# Fitting a helical minibinder to a putative restriction endonuclease domain

A tyrosine sits on one strand of the target, a putative restriction endonuclease domain-containing protein, offering a ring to pack against and a hydroxyl group for hydrogen bonding. The site also includes hydrophobic side chains, a lysine-bearing helix and loops with accessible backbone.

Target sequence: MKNEVHEPDFTYGGQYTYADYLQWTIDERLELINGKIFKMSPGPNRVHQSLTGSIYVFLFNFLKHKSCKVFIAPFDIRLPRKSKEDKDIITVVQPDVCVVCDSEKIDDKGVVGAPDIVVEVLSPGNNAKELKYKYEVYEESGVKEYWIVSPQNKTFLIYTLKEGQFQPSKLMTSGDTITTSILPGFVLDLTELFDDLD

Starting binder, 88 residues: HSPFSSQKDLLQSMVNEVFAKADGSDPEAQALIANGQELVAKAQKVVSREEAGIEPTEKQEAEEEVLLKAVMKAQAQIVRYLARLAAQ

The predicted pose of the binder on its target:
């Protein structure tokens, strides 16, 4: 179809929606954050992929006999404000890993609504502006825990939503153990997690 | 409420922990405290503009991105220092 537009108009000054996102057919992964397009950083390096995969496997093994589900990117998470119609959704993200305990949020296209846990594994190419906007949309939408993991720094931080605001944990590193009230009994040994990056 | 406010408070608390636990004559601890306090002061200026509803310019946005990365790096340096101190 020579007259169809299959790429975003990066000069557009308004808001893009999930309805617009569905029309695009480009080789790059994109996110929408409050109607603005963010191109994914250059592909995750070996360390990012290994760390993301390890976190996913630890969560997946824990969840085998439980009602929560875990997903690994790419996987679309729609964060609606009031309307769930495609034309009204202006935030679509693909976190590296997420945990969803409400099965009614899961459909054929991914997730609609806030996951219980969102995990972002930082890469050298991460845009700090993107990180700020993700923090804001995860907090606003009601993500219960936002995990920020730095392979470069070997650090692990958990933001927990309390009365509509994220509150940070202590910064954790090798020698520490991750637990979460979202998944009682889940344990992640950071020495094990970070020592495998070599 | 913003990631700058949250990250500033975290860095301040970590600087306070170095001050409380380190040998006051240790040059590495002194450098971590000084750098952390400087970054907290810079981050506080960003938080104050946000609370006043003042939008940053494009230049200020770029400076804020650099600042946020510097804050996270300072936090990482402090956590590694504290881990070494605890292992002694």
């Amino acid at each position: 179809m020579k007259n169809e537009v299959h790429e975003p108009d990066f000069t557009y000054g308004g808001q893009y929606t999930y309805a617009d996102y569905l029309q695009w057919t480009i080789d790059e992964r994109l996110e929408l954050i409050n109607g603005k397009i963010f191109k994914m950083s250059p592909g995750p390096n070996r360390v990012h992929q290994s760390l993301t995969g390890s976190i996913y496997v630890f969560l997946f093994n824990f969840l085998k006999h439980k009602s929560c589900k875990v997903f690994i990117a790419p996987f679309d998470i729609r964060l609606p404000r009031k309307s769930k119609e495609d034309k009204d959704i202006i935030t679509v993200v693909q976190p590296d890993v997420c945990v969803v305990c409400d099965s009614e949020k899961i459909d054929d296209k991914g997730v609609v609504g806030a996951p219980d846990i969102v995990v972002e594994v930082l890469s050298p190419g991460n845009n700090a502006k993107e990180l700020k906007y993700k923090y804001e949309v995860y907090e606003e939408s009601g993500v219960k825990e936002y995990w920020i993991v730095s392979p470069q720094n070997k650090t692990f931080l958990i933001y927990t939503l309390k009365e509509g605001q994220f509150q940070p944990s202590k910064l954790m590193t090798s020698g520490d153990t991750i637990t979460t009230s979202i998944l009682p009994g889940f344990v992640l040994d950071l020495t094990e997690l970070f020592d495998d990056l070599d | 409420h913003s990631p700058f406010s949250s990250q500033k408070d975290l860095l301040q608390s970590m600087v306070n922990e170095v001050f409380a636990k380190a040998d006051g004559s240790d040059p590495e601890a002194q450098a971590l405290i000084a750098n952390g306090q400087e970054l907290v002061a810079k981050a506080q200026k960003v938080v104050s503009r946000e609370e006043a509803g003042i939008e940053p310019t494009e230049k200020q946005e770029a400076e804020e991105e650099v600042l946020l990365k510097a804050v996270m790096k300072a936090q990482a340096q402090i956590v590694r220092y504290l881990a070494r101190l605890a292992a002694q």

The binder meets this site mainly through its first and third helices. Every structure and outcome here is computed, and none has been measured. Each candidate is made from the template, the best design so far, and compared with it.

## Q75Y+R80K

With Q75Y+R80K, the modelled interface deteriorates sharply. On the template's third helix, Q75 grazes target L171 and R80 hydrogen-bonds to the backbone of target N153. The candidate cannot be placed reliably on the target, so there are no new contacts to examine. Either the bulky ring or the loss of arginine's guanidinium group could be responsible. The template is unchanged.

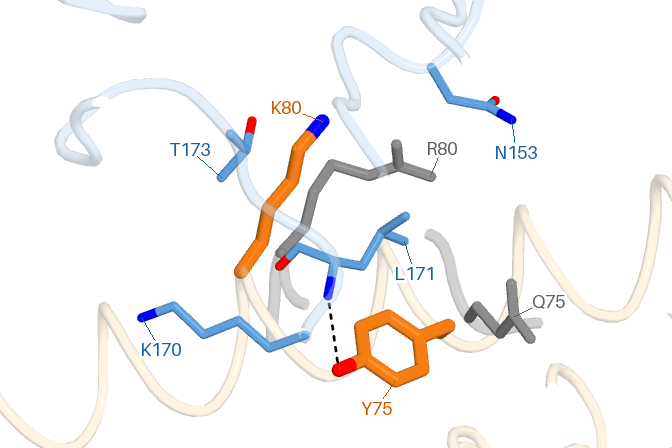
Q75Y+R80K, with old side chains in gray, new ones in orange and target N153, K170, L171 and T173 in blue. In every panel, a dashed line is a polar contact in that particular model; only those that persist from model to model count as bonds in the text.

## M72L

M72L is predicted to destabilize the complex severely. Binder M72, on the third helix, only brushes target N153, yet leucine leaves the binding arrangement uncertain. So light a contact does not explain the loss, although a branched side chain may fit poorly where flexible methionine can adapt. Methionine stays.

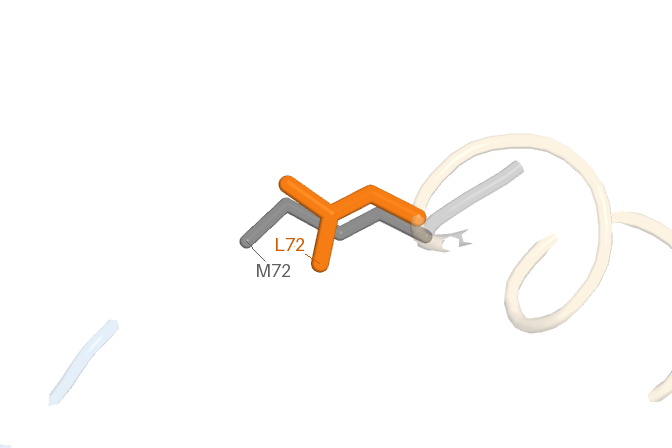
M72L, with no target residue near enough to be drawn.

## E65S

Predicted affinity is much higher with E65S. On the binder's third helix, glutamate rests against target A128, whereas serine packs against target N127 and hydrogen-bonds to the A128 backbone. Further along, binder V79 gains contact with target T173. A short polar side chain probably suits this close approach to the target helix better than a long one. This candidate becomes the template.

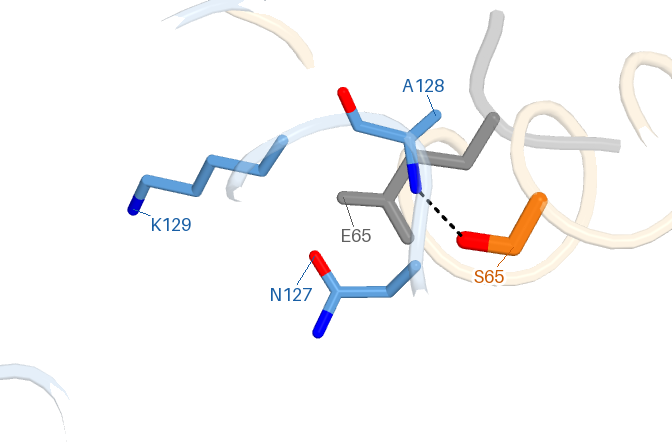
E65S beside target N127, A128 and K129.

## S65D+A83K

The modelled interface improves with S65D+A83K, both on the third helix. Aspartate preserves serine's contacts with target N127 and A128, suggesting that glutamate's drawback is length more than charge. Binder A83 has no persistent partner, but lysine reaches the backbone of target S174 and forms a salt bridge with target D176. Binder R80 also gains a hydrogen bond to the backbone of target K154.

The new contacts point toward lysine, although the pairing leaves each mutation's share unknown. Both are carried forward.

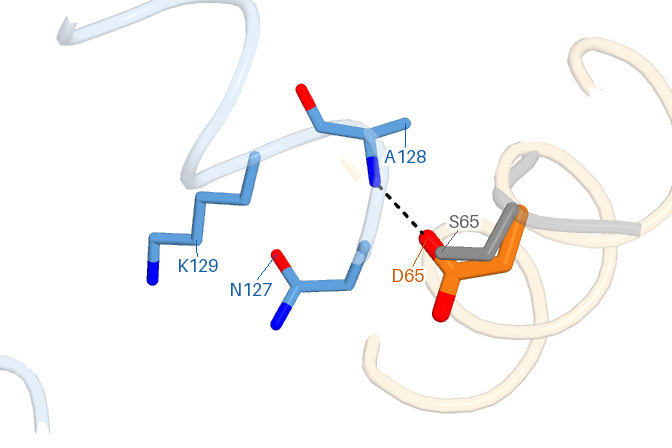
S65D with target N127, A128 and K129.

## L68Y+K73R

L68Y+K73R leaves predicted affinity about the same. On the third helix, binder L68 lies against target A128, and tyrosine extends this contact to target L131. At binder position 73, arginine merely skims target N153, as lysine does. The added bulk brings no evident benefit, and neither mutation is kept.

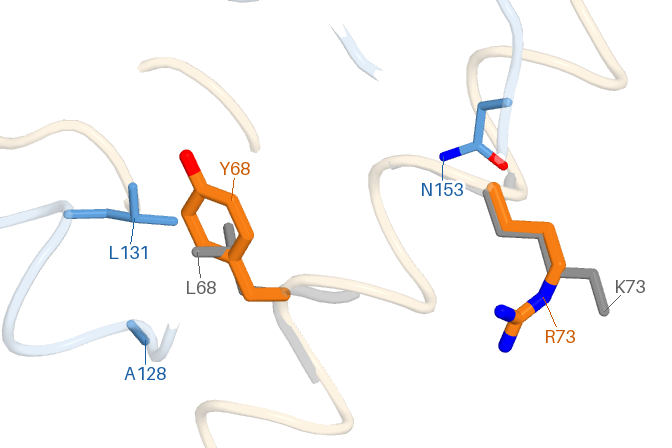
L68Y+K73R near target A128, L131 and N153.

## L10Y+R80K

Predicted affinity is far lower for L10Y+R80K. Binder L10, on the first helix, sits against target L157. Tyrosine instead meets target K170 and L171 and hydrogen-bonds to the L171 backbone. Lysine at binder position 80 loses arginine's hydrogen bonds to the backbone of target N153 and K154, retaining only a faint touch on N153.

New packing of binder F4 on target A128 and binder E50 on target K132 does not compensate. R80K has now appeared in two large losses, which makes it suspect, but neither isolates it. The template stands.

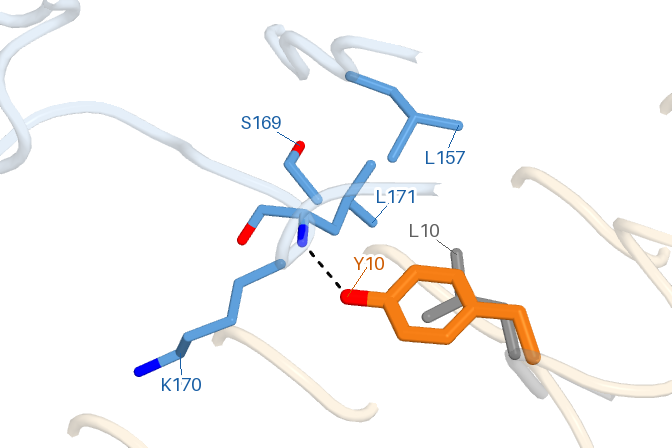
L10Y among target L157, S169, K170 and L171.

## Q7Y

Q7Y makes little difference to the modelled interface. This first-helix position trades a hydrogen bond to target Y159 for packing against target L157. Binder H1 gains contact with target Q165, while binder R80 and K83 lose their backbone partners at target K154 and S174, respectively. Gains and losses appear to cancel, and glutamine remains.

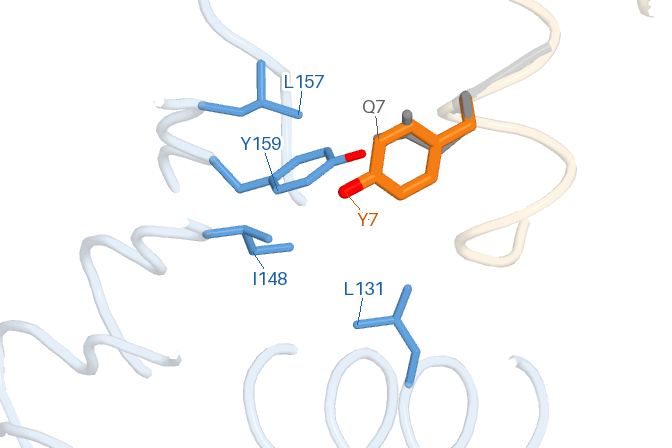
Q7Y with target L131, I148, L157 and Y159.

## P3I+L68M

P3I+L68M is predicted to stabilize the complex. On the binder's first helix, proline contacts target K132 and Y135, and isoleucine adds target L131. Neighbouring binder F4 now settles against target A128 and K132. On the third helix, methionine gives up leucine's packing against target A128 and only grazes L131.

Fuller hydrophobic coverage by the first helix is a plausible cause, though the two mutations cannot be separated. Both enter the template.

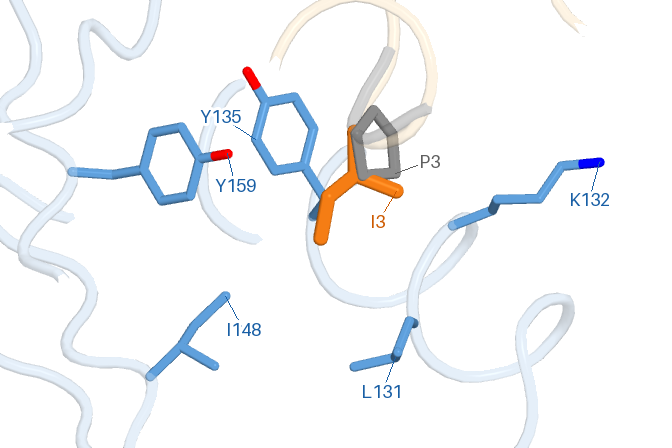
P3I facing target L131, K132, Y135, I148 and Y159.

## E50Q+K83R

Predicted affinity holds roughly steady with E50Q+K83R. On the binder's second helix, glutamine replaces a salt bridge to target K132 with simple packing. Arginine at binder position 83 keeps the bonds to target S174 and D176 while shifting its packing from T173 to G175, so either positive side chain seems to suit this loop.

Binder V79 picks up target T173, but binder F4 and E64 lose their interactions with target K132, and binder R80 loses its bond to target K154. The template is retained.

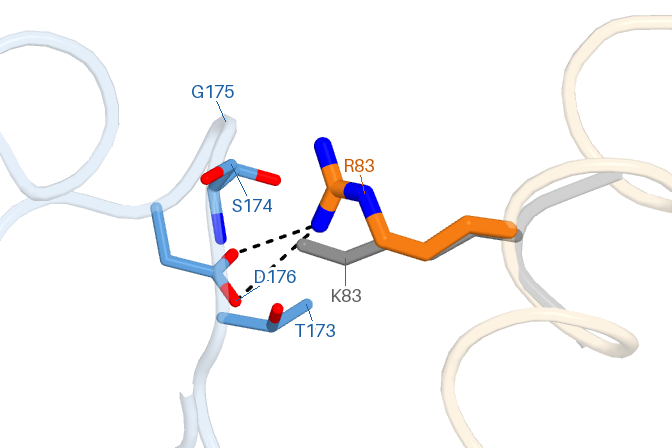
K83R along target T173, S174, G175 and D176.

## F4W

With F4W, the modelled interface is essentially unchanged. Binder F4 packs against target A128 and K132, whereas tryptophan scarcely reaches A128. Binder M68 gains packing against target L131, and binder E64 loses its salt bridge to target K132. The larger ring apparently finds no extra surface to cover, and phenylalanine stays.

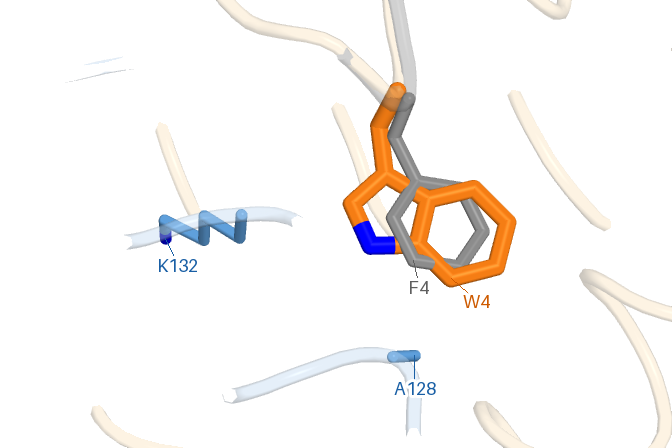
F4W beside target A128 and K132.

## I3W+F4M

I3W+F4M is predicted neither to stabilize nor to destabilize the complex appreciably. Tryptophan keeps isoleucine's partners and extends to I148 and Y159 on the target's strands, while methionine at binder position 4 makes no lasting contact. Binder M68 gains packing against target N127, A128 and L131.

However, binder E64, R80 and K83 lose polar links to target K132, K154 and S174, respectively, which may offset the broader packing. Neither mutation is adopted.

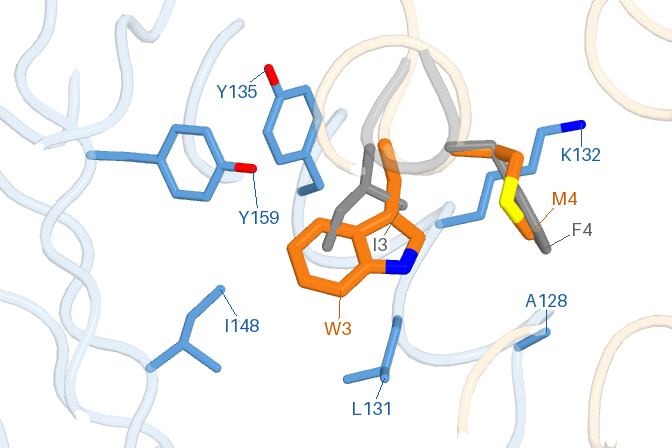
I3W+F4M with target A128, L131, K132, Y135, I148 and Y159.

## H1R+R80H

For H1R+R80H, predicted affinity is similar to the template's. At the binder's N-terminus, H1 lies against target Y135, E139 and Q165 and hydrogen-bonds to E139; arginine only brushes Y135 and E139. Histidine at binder position 80 keeps the hydrogen bond to the backbone of target N153 and packs against target T173, but loses the bonds to K154 and T173. Binder V79 gains contact with T173, and binder K83 loses its bond to target S174.

Keeping the N153 bond may be why histidine is tolerated, though the accompanying mutations cloud any comparison with lysine. The template does not change.

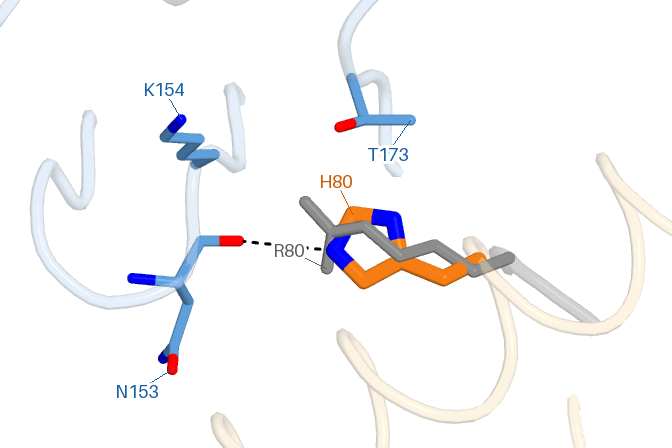
R80H near target N153, K154 and T173.

## H1Y+K73S

The modelled interface is about as good with H1Y+K73S as without. Tyrosine loses histidine's hydrogen bond and touches target Y135 and E139 only lightly. Serine at binder position 73 stays at the fringe of target N153, like lysine. Neither original side chain appears essential, and the candidate is set aside.

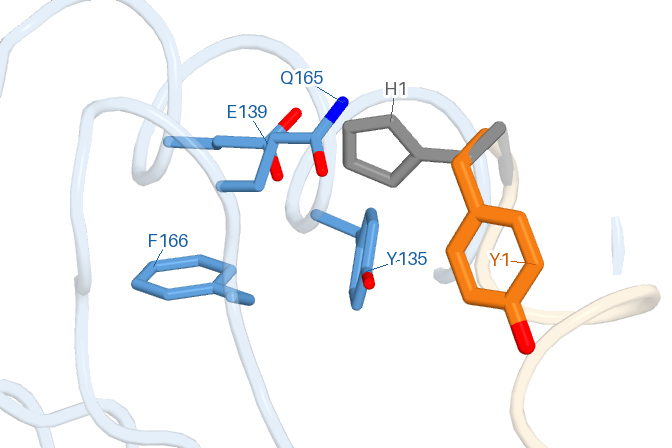
H1Y beside target Y135, E139, Q165 and F166.

## H1G+S6A

H1G+S6A has little effect on predicted affinity. Glycine loses histidine's packing but hydrogen-bonds to target E139 through its own backbone. On the first helix, alanine keeps serine's packing against target Y159 without the hydrogen bond, suggesting that the serine hydroxyl is dispensable here. The template is kept.

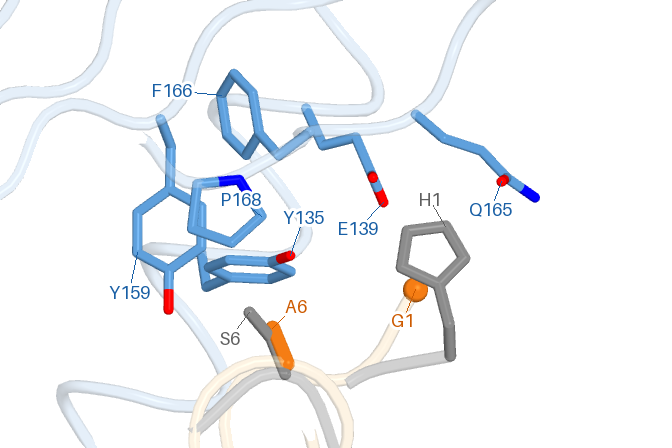
H1G+S6A with target Y135, E139, Y159, Q165, F166 and P168.

## F4V+K83L

The predicted stability of the complex stays about level with F4V+K83L. Valine retains phenylalanine's contact with target K132 but not A128. Leucine forfeits lysine's hydrogen bond and salt bridge, merely skimming target T173 and S174. Binder I3 also loses target L131, and binder R80 loses target K154.

The contacts do not explain why these losses cost so little, and the result cautions against crediting K83 alone for the gain from S65D+A83K. Neither mutation is carried forward.

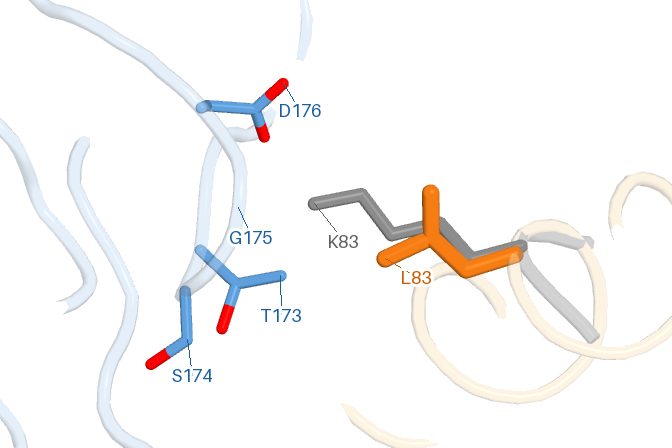
K83L alongside target T173, S174, G175 and D176.

## P3I+E65D+L68M+A83K

The best design overall carries P3I+E65D+L68M+A83K relative to the start. Its predicted affinity is much higher than the starting binder's, and its interface is modelled with confidence.

Final sequence: HSIFSSQKDLLQSMVNEVFAKADGSDPEAQALIANGQELVAKAQKVVSREEAGIEPTEKQEAEEDVLMKAVMKAQAQIVRYLKRLAAQ

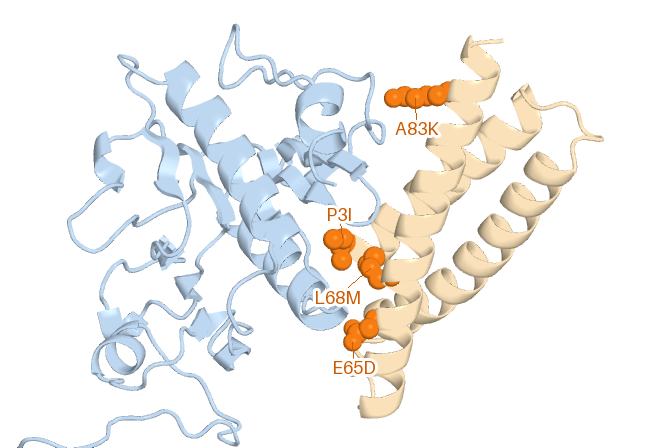
The whole final complex, with the target in pale blue, the binder in pale orange and side chains that differ from the start as orange spheres.

## What this target wants from a binder

On the binder's third helix, the predictions most clearly favor a short polar side chain at position 65, serine or aspartate, able to bond to the backbone of target A128. They also favor methionine at 72, which rests against target L122 in the final model, and probably a side chain at 80 that bonds to the backbone of target N153, as arginine and histidine do. Lysine or arginine at 83 pairs with target D176, though that charge appears optional.

On the first helix, they favor a substantial hydrophobic residue at position 3, isoleucine or tryptophan, against target L131, K132 and Y135, in each case alongside binder M68. Binder L10 and M14 cover target L157 and L171. From the other helices, binder E50, E61 and E64 complement the target's lysines at 129 and 132.

Binder positions 1, 4, 6, 7 and 73 tolerate the substitutions tried without a clear predicted gain. The predictions argue against glutamate at 65 and leucine at 72, and against lysine at 80 combined with tyrosine at either 10 or 75.